# Building a nanobody interface on an IraD/Gp25-like domain

## The target and its site

The target is an IraD/Gp25-like domain-containing protein from Silvanigrellales, and the binder is a nanobody. The site combines helical residues around Cys16 to Glu21 and Lys43 to Asn51 with loop residues near Ser15 and His37 to Ser39. It therefore offers greasy side chains, such as Ile44 and Leu48, beside polar and charged ones. Numbering runs sequentially along each chain.

Target sequence: MRNIYNILNTRSSLSCSDFQECSKLSAIHFGLPSITHLSMESKIERQLLCNLVEKSINAFEHRLNFINVDFTHYDSLKKEAKLSLKAEYNEDDIVLNLILKISIWEFIVYE

Starting nanobody: QVQLQESGGGLVQAGGSLRLSCAASGSTFTNSIMGWYRQAPGKEREFVAAILVIGVSAYADSVKGRFTISRDNAKNTVYLQMNSLKPEDTAVYYCAVKDLDNGGKEYWGQGTQVTVSS

Here is the predicted structure of the unmutated complex.
């Protein structure tokens, strides 16, 4: 799970749109585009966040398959967004909890 | 200078259809979220639909299945096809663009009136 943490907390050189449209991400694109302009109150921006996370993990964590990321909850008091990453690792189903701390724009990854 | 121009509003009978358009000028908006919001008299402005540059869309539950959002990136234009209109859809409809390349700056149109008679 250290690799997932590194992917989500490294900023890609691409914008959100270019990242989504790129058909073949390479090592120079490693990470996640800046998301500091996204509102966690917005339904479409929550979906954009999930799509960016899915695409980044698909591109840079080769040991996971069938990756699905969902937005589960936004705690406006704590300024924390909770996402769920579901995937297959070595033919086993795994679920990771992803917490985005808005105050520092950092992901915390745990099972 | 960014400008958003809505068109296509008007009066229609319940069960009818309208197609709203909003043309954006003054920027290319190559990395943007385009959307529609509405406000009925005495109510707060509410989300209707939004669409990403790559075509991924989201809808308010009240319009899902009846309204379809689309965009033409070459024309910098967003559309809202409104089918099976109900009197409760009566509102001023606002076009909005969030520029993801400019710190998420939001631009709003002047609004277009949609009136659905029973």
């Amino acid at each position: 799970m250290r690799n997932i943490y590194n992917i989500l907390n490294t900023r890609s050189s691409l914008s959100c749109s270019d990242f989504q449209e790129c058909s073949k991400l390479s090592a120079i694109h490693f990470g996640l585009p800046s998301i500091t302009h996204l509102s966690m109150e917005s339904k479409i921006e929550r979906q954009l966040l999930c799509n960016l996370v899915e695409k980044s993990i698909n591109a840079f964590e080769h040991r996971l398959n069938f990756i699905n990321v969902d937005f589960t909850h936004y705690d406006s008091l704590k300024k924390e967004a909770k996402l769920s990453l579901k995937a297959e690792y070595n033919e086993d189903d795994i679920v990771l909890n992803l917490i985005l701390k808005i105050s520092i724009w950092e992901f915390i990854v745990y099972e | 200078q960014v400008q958003l121009q809505e068109s296509g509003g008007g009066l229609v009978q319940a069960g009818g259809s309208l197609r709203l358009s909003c043309a954006a000028s003054g920027s290319t908006f190559t990395n943007s979220i385009m959307g529609w919001y509405r406000q009925a008299p005495g109510k707060e402005r509410e989300f209707v639909a939004a669409i990403l540059v790559i075509g991924v869309s989201a809808y308010a539950d009240s319009v899902k299945g009846r309204f379809t959002i689309s965009r033409d990136n070459a024309k910098n234009t967003v559309y809202l096809q409104m089918n099976s209109l109900k009197p409760e859809d009566t509102a001023v409809y606002y076009c909005a663009v969030k520029d993801l390349d400019n710190g998420g700056k939001e631009y709003w149109g002047q609004g277009t009136q949609v009136t659905v008679s029973s």

Structures and outcomes alike were computed, not measured: each mutation's effect was judged from how a structure prediction model rated the interface.

In the starting model, binder Ile33, Ala50 and Leu52 lay against target Ile44, while binder Asp61 and Lys98 formed salt bridges with target Lys43 and Glu45. Each step below altered the incumbent, the best design so far.

## N31R, K98Q and G103M

Binder Asn31 rested on target Ser17. Lys98 paired with Glu45 and its side chain hydrogen-bonded to the backbone of His37, which Gly103 touched lightly. Together, the three mutations were predicted to be damaging, and the incumbent stayed. The model no longer placed these residues reliably, so no new contacts could be read. Losing the positive charge opposite Glu45 probably contributed, though no mutation was isolated.

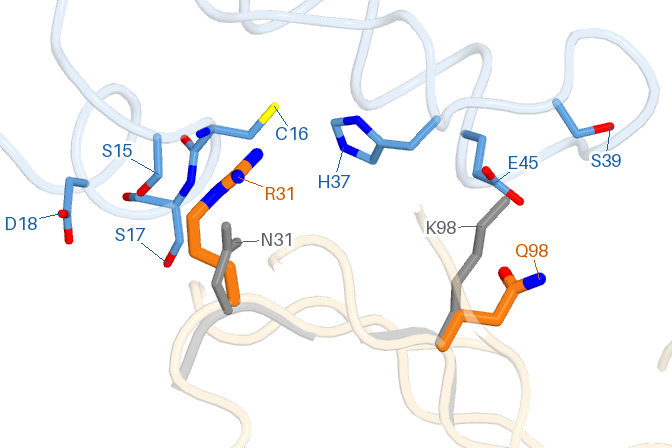
N31R and K98Q near target Ser17, His37 and Glu45, with the variant laid onto the earlier pose; old side chains are gray, new ones orange and target residues blue. In every panel, a dashed line is a polar contact in that particular model; the text counts only contacts that most of the models share.

## V53T and V56K

Binder Val53 lightly met target Glu21, and Val56 lightly met Ile44, Gln47 and Asn51. The pair was predicted to destabilize the complex, leaving the incumbent unchanged. Neither new side chain had a dependable position. A charged lysine near greasy Ile44 may have been a poor exchange for valine, but the threonine was not tested separately.

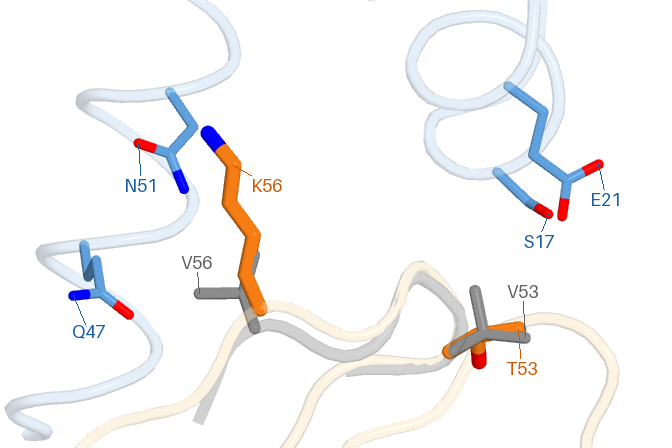
V53T and V56K near target Glu21, Gln47 and Asn51.

## I33L and I54M

Binder Ile33 lay against target Ile44 and Glu45, while Ile54 lay against Gln20. This combination was expected to enhance affinity and became the incumbent. The pose shifted: Leu33 now met Glu45 and Leu48, and Met54 reached Cys16, Phe19, Pro33 and Leu52. Methionine's long, greasy side chain plausibly suited that largely nonpolar group, although the shift and the accompanying I33L prevent firm credit.

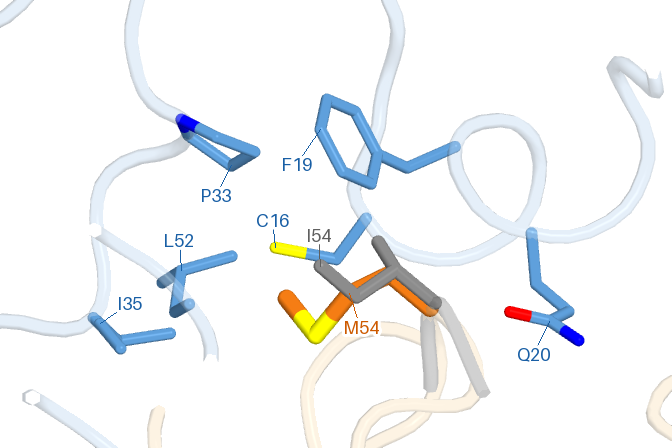
I54M near target Cys16, Phe19, Pro33 and Leu52, with the old binder laid onto the new pose.

## L52F, G55I and G103S

In the incumbent, binder Leu52 met target Leu48; Gly55 and Gly103 only brushed Gln20 and His37, respectively. The three changes were predicted to be advantageous, and all were carried forward. Phe52 kept Leu48 and added Cys16, Ser17 and Gln20. Ile55 settled more firmly against Gln20, while Ser103 still made only light contact. The larger aromatic ring at 52 likely helped cover the site, but the pose shifted again and the mutations were not separated.

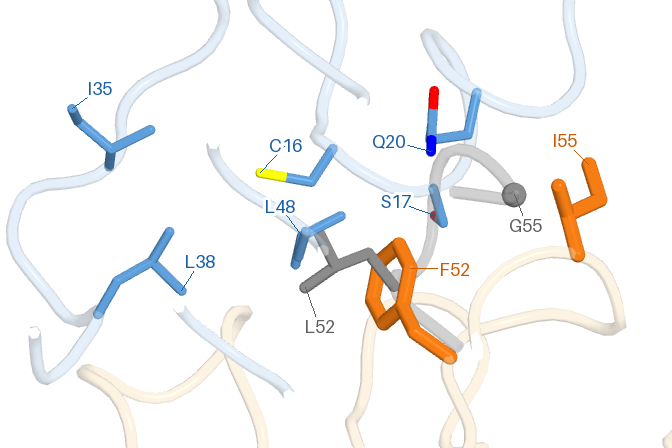
L52F and G55I near target Cys16, Ser17, Gln20 and Leu48.

## N31S and A58D

By now binder Asn31 both rested on target Ser17 and hydrogen-bonded to its backbone through its side chain. Ala58 lay against Lys43 and Ile44. The double mutant was predicted to be damaging, so the incumbent was kept. Asp58 gained a salt bridge with Lys43, but Ser31 lost the hydrogen bond and Val56 lost contact with Leu48 and Asn51. Serine's shorter side chain may explain the first loss; the added charge pairing evidently did not compensate.

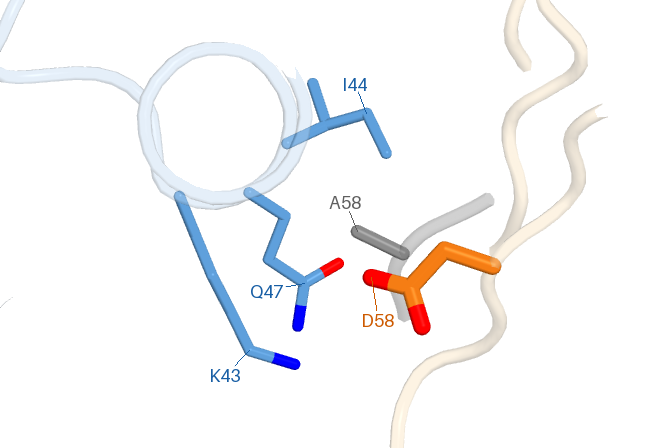
A58D near target Lys43, Ile44 and Gln47.

## L33R, K98H and S103N

Binder Leu33 covered target Ile44 and Glu45, Lys98 held its salt bridge with Glu45 and its bond to the His37 backbone, and Ser103 lightly touched His37. A large loss of predicted stability followed, and the incumbent stood. The modelled interface became too uncertain to assign replacement contacts. Arginine's charge probably fitted poorly beside Ile44, despite nearby Glu45, but K98H could also have contributed.

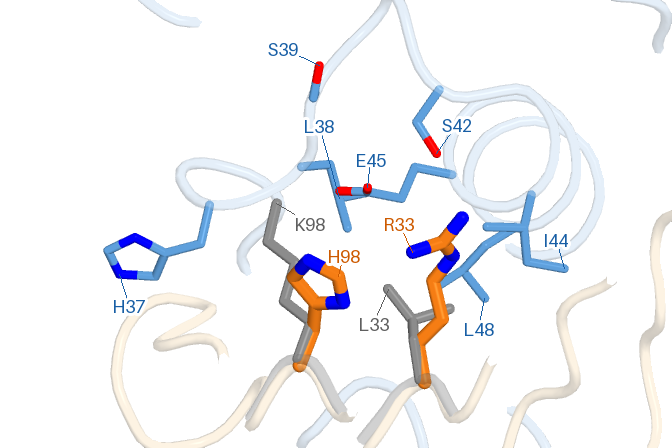
L33R and K98H near target His37, Ile44 and Glu45, with the variant laid onto the earlier pose.

## N31Y and L100F

Binder Asn31 engaged target Ser17 as before, and Leu100 lay against Cys16 and Leu38. Both positions received aromatic residues. The change was predicted to be severely damaging and was not adopted. Neither ring was placed with confidence. Both are bulkier than the residues they replaced, so crowding is a reasonable inference, without showing which one mattered.

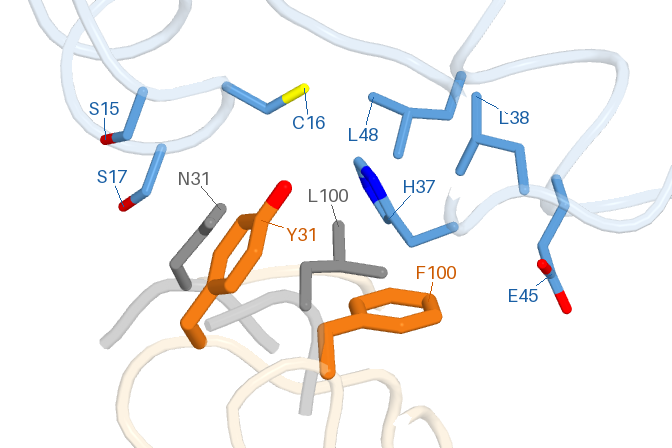
N31Y and L100F near target Ser17, Cys16 and Leu38.

## S57V and A58F

Binder Ser57 made slight contact with target Ile44 and Gln47, beside Ala58 on Lys43 and Ile44. These mutations were expected to reduce affinity sharply; the incumbent remained. Phe58 gained Gln47 and Leu48 but gave up Lys43, Val57 had no stable partner, and Ala50 lost Ile44. Binder Glu106 also came near target Glu45, an unfavorable like-charge pairing. The bulk of phenylalanine may have displaced its neighbors.

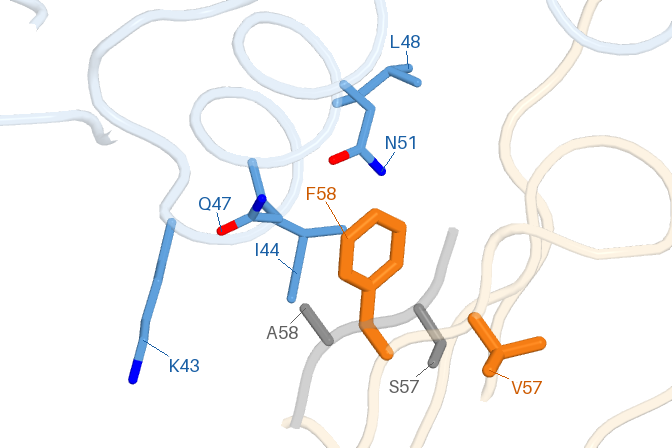
S57V and A58F near target Lys43, Ile44, Gln47 and Leu48.

## T30S, L33H and F52L

Binder Thr30 grazed target Ser17, Leu33 covered Ile44 and Glu45, and Phe52 spanned Cys16, Ser17, Gln20 and Leu48. The triple mutant was predicted to destabilize the complex strongly, so none of it was kept. Its contacts could not be assigned. Replacing leucine with more polar histidine beside Ile44 is one plausible cause; shrinking Phe52 is another.

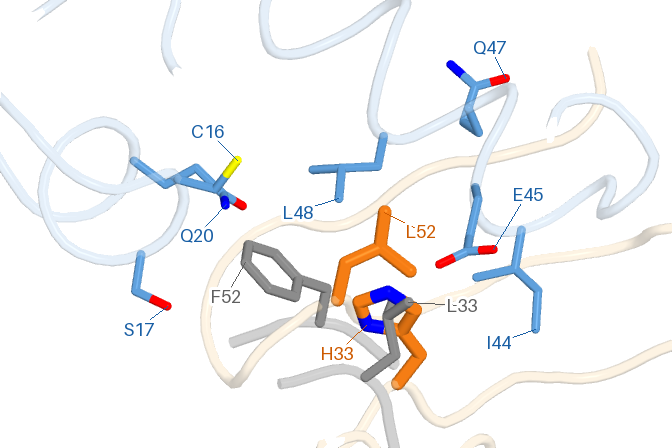
L33H and F52L near target Cys16, Gln20, Ile44 and Leu48.

## L33D, L100I and S103A

Binder Leu33 again faced target Ile44 and Glu45, Leu100 met Cys16 and Leu38, and Ser103 lay lightly by His37. The outcome was predicted to be highly damaging, and the incumbent was retained. No trustworthy arrangement emerged for the new residues. Aspartate would put a negative charge near Glu45, a likely source of repulsion, while the effects of the other two mutations remain unresolved.

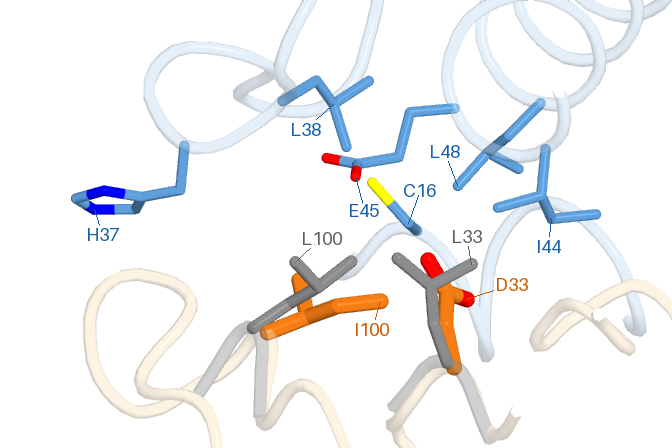
L33D and L100I near target Cys16, Leu38, Ile44 and Glu45, with the variant laid onto the earlier pose.

## N31R and I51P

Binder Asn31 supplied its side-chain hydrogen bond to the Ser17 backbone, and Ile51 lightly touched target Ile44. With both replaced, affinity was expected to fall greatly; the incumbent did not change. The model gave no dependable contacts for either. Proline's rigid ring restricts the backbone and may have disturbed the loop, but the arginine could equally have contributed.

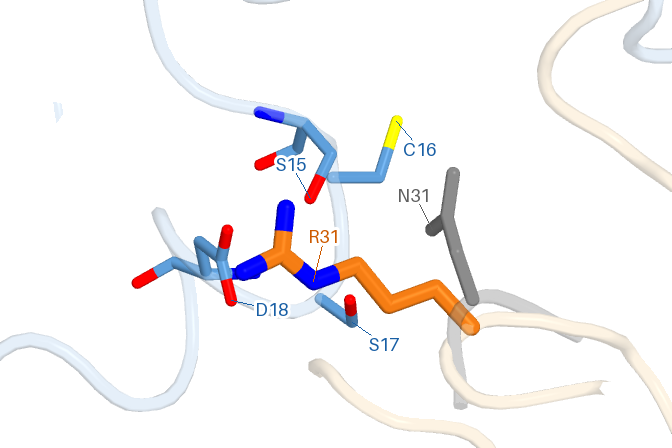
N31R near target Ser15, Cys16, Ser17 and Asp18, with the variant laid onto the earlier pose.

## F52W, V56T and S103T

Binder Phe52 covered target Cys16, Ser17, Gln20 and Leu48; Val56 met Gln47, Leu48 and Asn51; Ser103 lightly touched His37. This set was predicted to be severely destabilizing and was discarded. The replacements had no well-defined positions. Tryptophan may simply have been too large where phenylalanine fitted, though V56T also removed greasy surface.

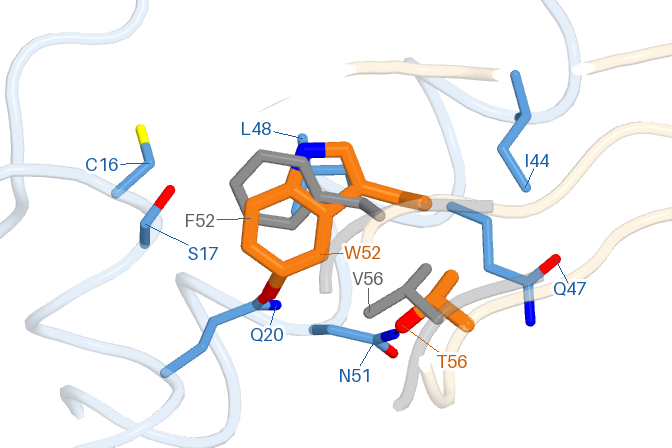
F52W and V56T near target Cys16, Gln20, Leu48 and Asn51.

## N31M and A50Y

Binder Asn31 remained bonded to the Ser17 backbone, and small Ala50 lay against target Ile44. Their joint replacement was predicted to be strongly damaging, leaving the incumbent in place. Neither new contact pattern was reliable. Methionine cannot replace asparagine's polar amide, a likely cost, but the much bulkier Tyr50 confounds the result.

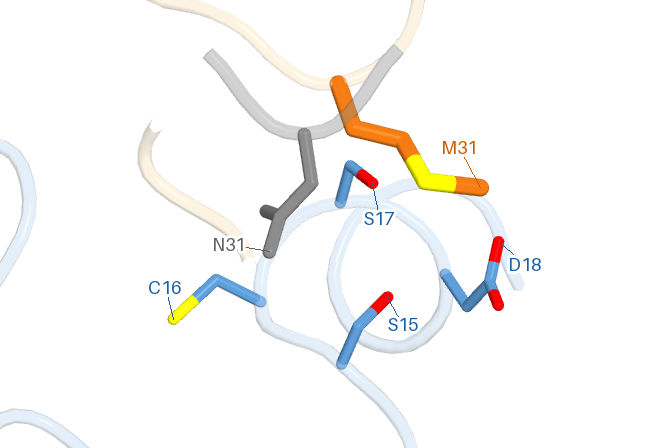
N31M near target Ser15, Cys16, Ser17 and Asp18.

## I51V, S57Y and Y59N

Binder Ile51 and Ser57 made light contacts around target Ile44, while Tyr59 used its backbone to hydrogen-bond to Lys43. The combination was predicted to be damaging, and the incumbent stayed. Tyr57 gained Ile44, Gln47 and Leu48 plus a hydrogen bond to Asn51, yet Asn59 lost the Lys43 bond and Ala50 lost Ile44. Glu106 again approached Glu45, and that like-charge proximity may have offset the gains.

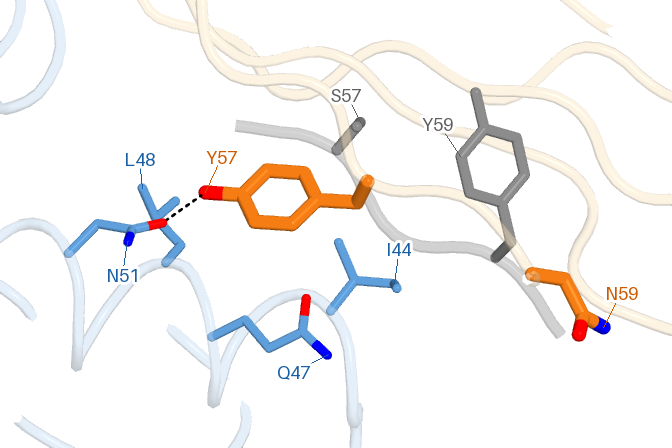
S57Y and Y59N near target Ile44, Gln47, Leu48 and Asn51.

## T30S and G104S

Binder Thr30 lightly touched target Ser17, and Gly104 lightly touched His37. The pair was predicted to reduce affinity, so the incumbent was preserved. Ser30 behaved much like threonine, and Ser104 gained a side-chain hydrogen bond to the His37 backbone. Leu100 lost Cys16, but the contacts do not clearly explain the decline.

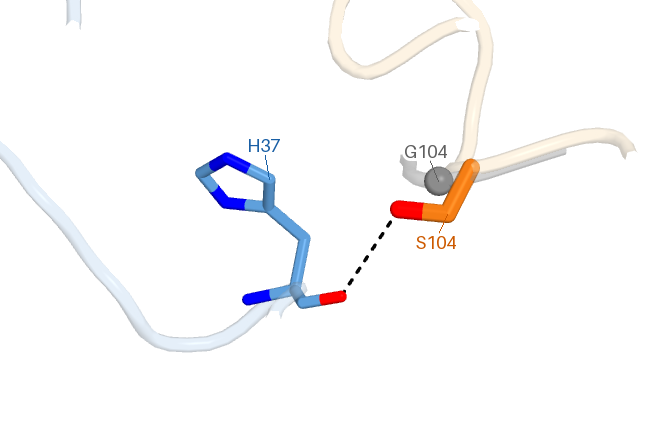
G104S near target His37.

## L33I, F52L and S103G

Binder Leu33 met target Ile44 and Glu45, Phe52 spanned Cys16, Ser17, Gln20 and Leu48, and Ser103 brushed His37. Predicted stability dropped heavily, and the incumbent was kept. New contacts could not be established. Reduced coverage from the smaller residue at 52 is a plausible reason, but not an isolated one.

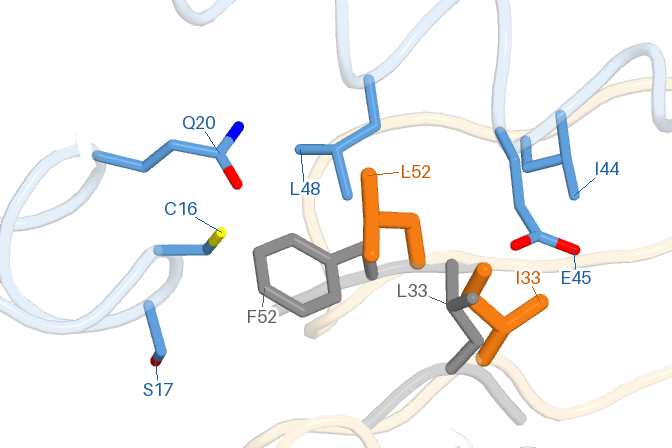
L33I and F52L near target Cys16, Gln20, Ile44 and Leu48.

## L33I, I55Q and Y59F

Binder Leu33 covered target Ile44 and Glu45, Ile55 lay on Gln20, and Tyr59 made its backbone bond to Lys43. These mutations were predicted to be advantageous and formed the new incumbent. Ile33 kept both partners, Gln55 lightly approached Gln20 and Asn51, and Phe59 retained the backbone bond, which does not depend on tyrosine's hydroxyl. Since Leu100 also lost Cys16, the contacts alone do not account for the gain.

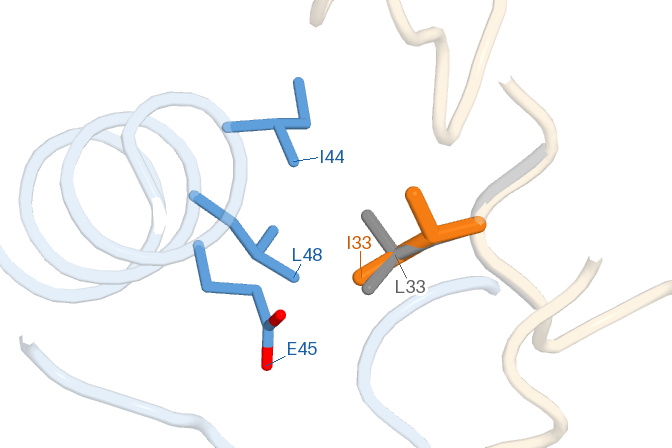
L33I near target Ile44, Glu45 and Leu48.

## I51A and Q55I

Binder Ile51 touched target Ile44 lightly, as Gln55 did Gln20 and Asn51. The double mutation was predicted to be tolerated, with essentially no change, so the incumbent was retained. Ala51 still grazed Ile44, and Ile55 still grazed Gln20. Because the original contacts were slight, there was probably little to lose.

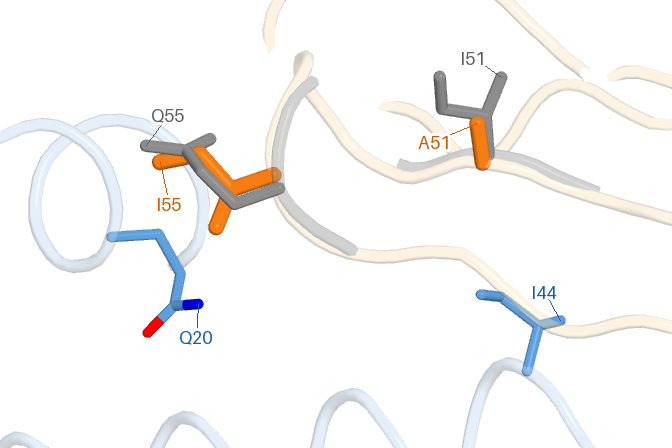
I51A and Q55I near target Ile44 and Gln20.

## The final design

The best design was the incumbent from the L33I, I55Q and Y59F step. Relative to the start it carried L52F, I54M, G55Q, Y59F and G103S, with Ile33 restored. It was predicted to be far better than the start, with moderate confidence in its interface.

Final nanobody: QVQLQESGGGLVQAGGSLRLSCAASGSTFTNSIMGWYRQAPGKEREFVAAIFVMQVSAFADSVKGRFTISRDNAKNTVYLQMNSLKPEDTAVYYCAVKDLDNSGKEYWGQGTQVTVSS

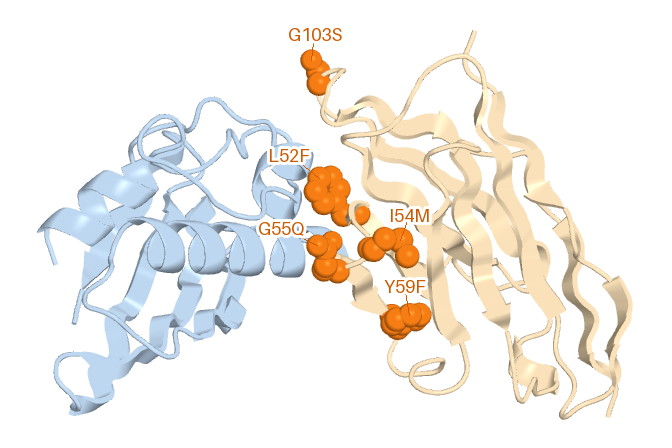
The whole final complex, with the target pale blue, the binder pale orange and side chains that differ from the start shown as orange spheres.

## What this target wants from a binder

The predictions favored a greasy center with polar anchors around it. Binder position 33 needs an aliphatic side chain against target Ile44 and Glu45: isoleucine and leucine both appeared in improved designs, while arginine, histidine and aspartate appeared only in failed combinations. Position 52 favored phenylalanine across Cys16, Ser17 and Leu48; sets containing leucine or tryptophan there fared much worse. Met54 arrived with an improvement, but was never tested alone.

At the edges, the predictions favored keeping Asn31 for the Ser17 backbone and Lys98 for Glu45 and the His37 backbone. Every set replacing either was damaging, though always alongside another change. Asp61, paired with Lys43, was never varied. Small Ala50 and Ala58 and greasy Val56 also merit caution before replacement. Position 59 should preserve its backbone bond to Lys43, as phenylalanine did. Position 55 looked more permissive, since glutamine and isoleucine gave similar results when the latter was paired with I51A.

What to avoid is charge against Ile44, added bulk at tight positions, and any shift bringing Glu106 toward Glu45. An extra contact is not enough by itself: several designs gained one and were still predicted to be worse.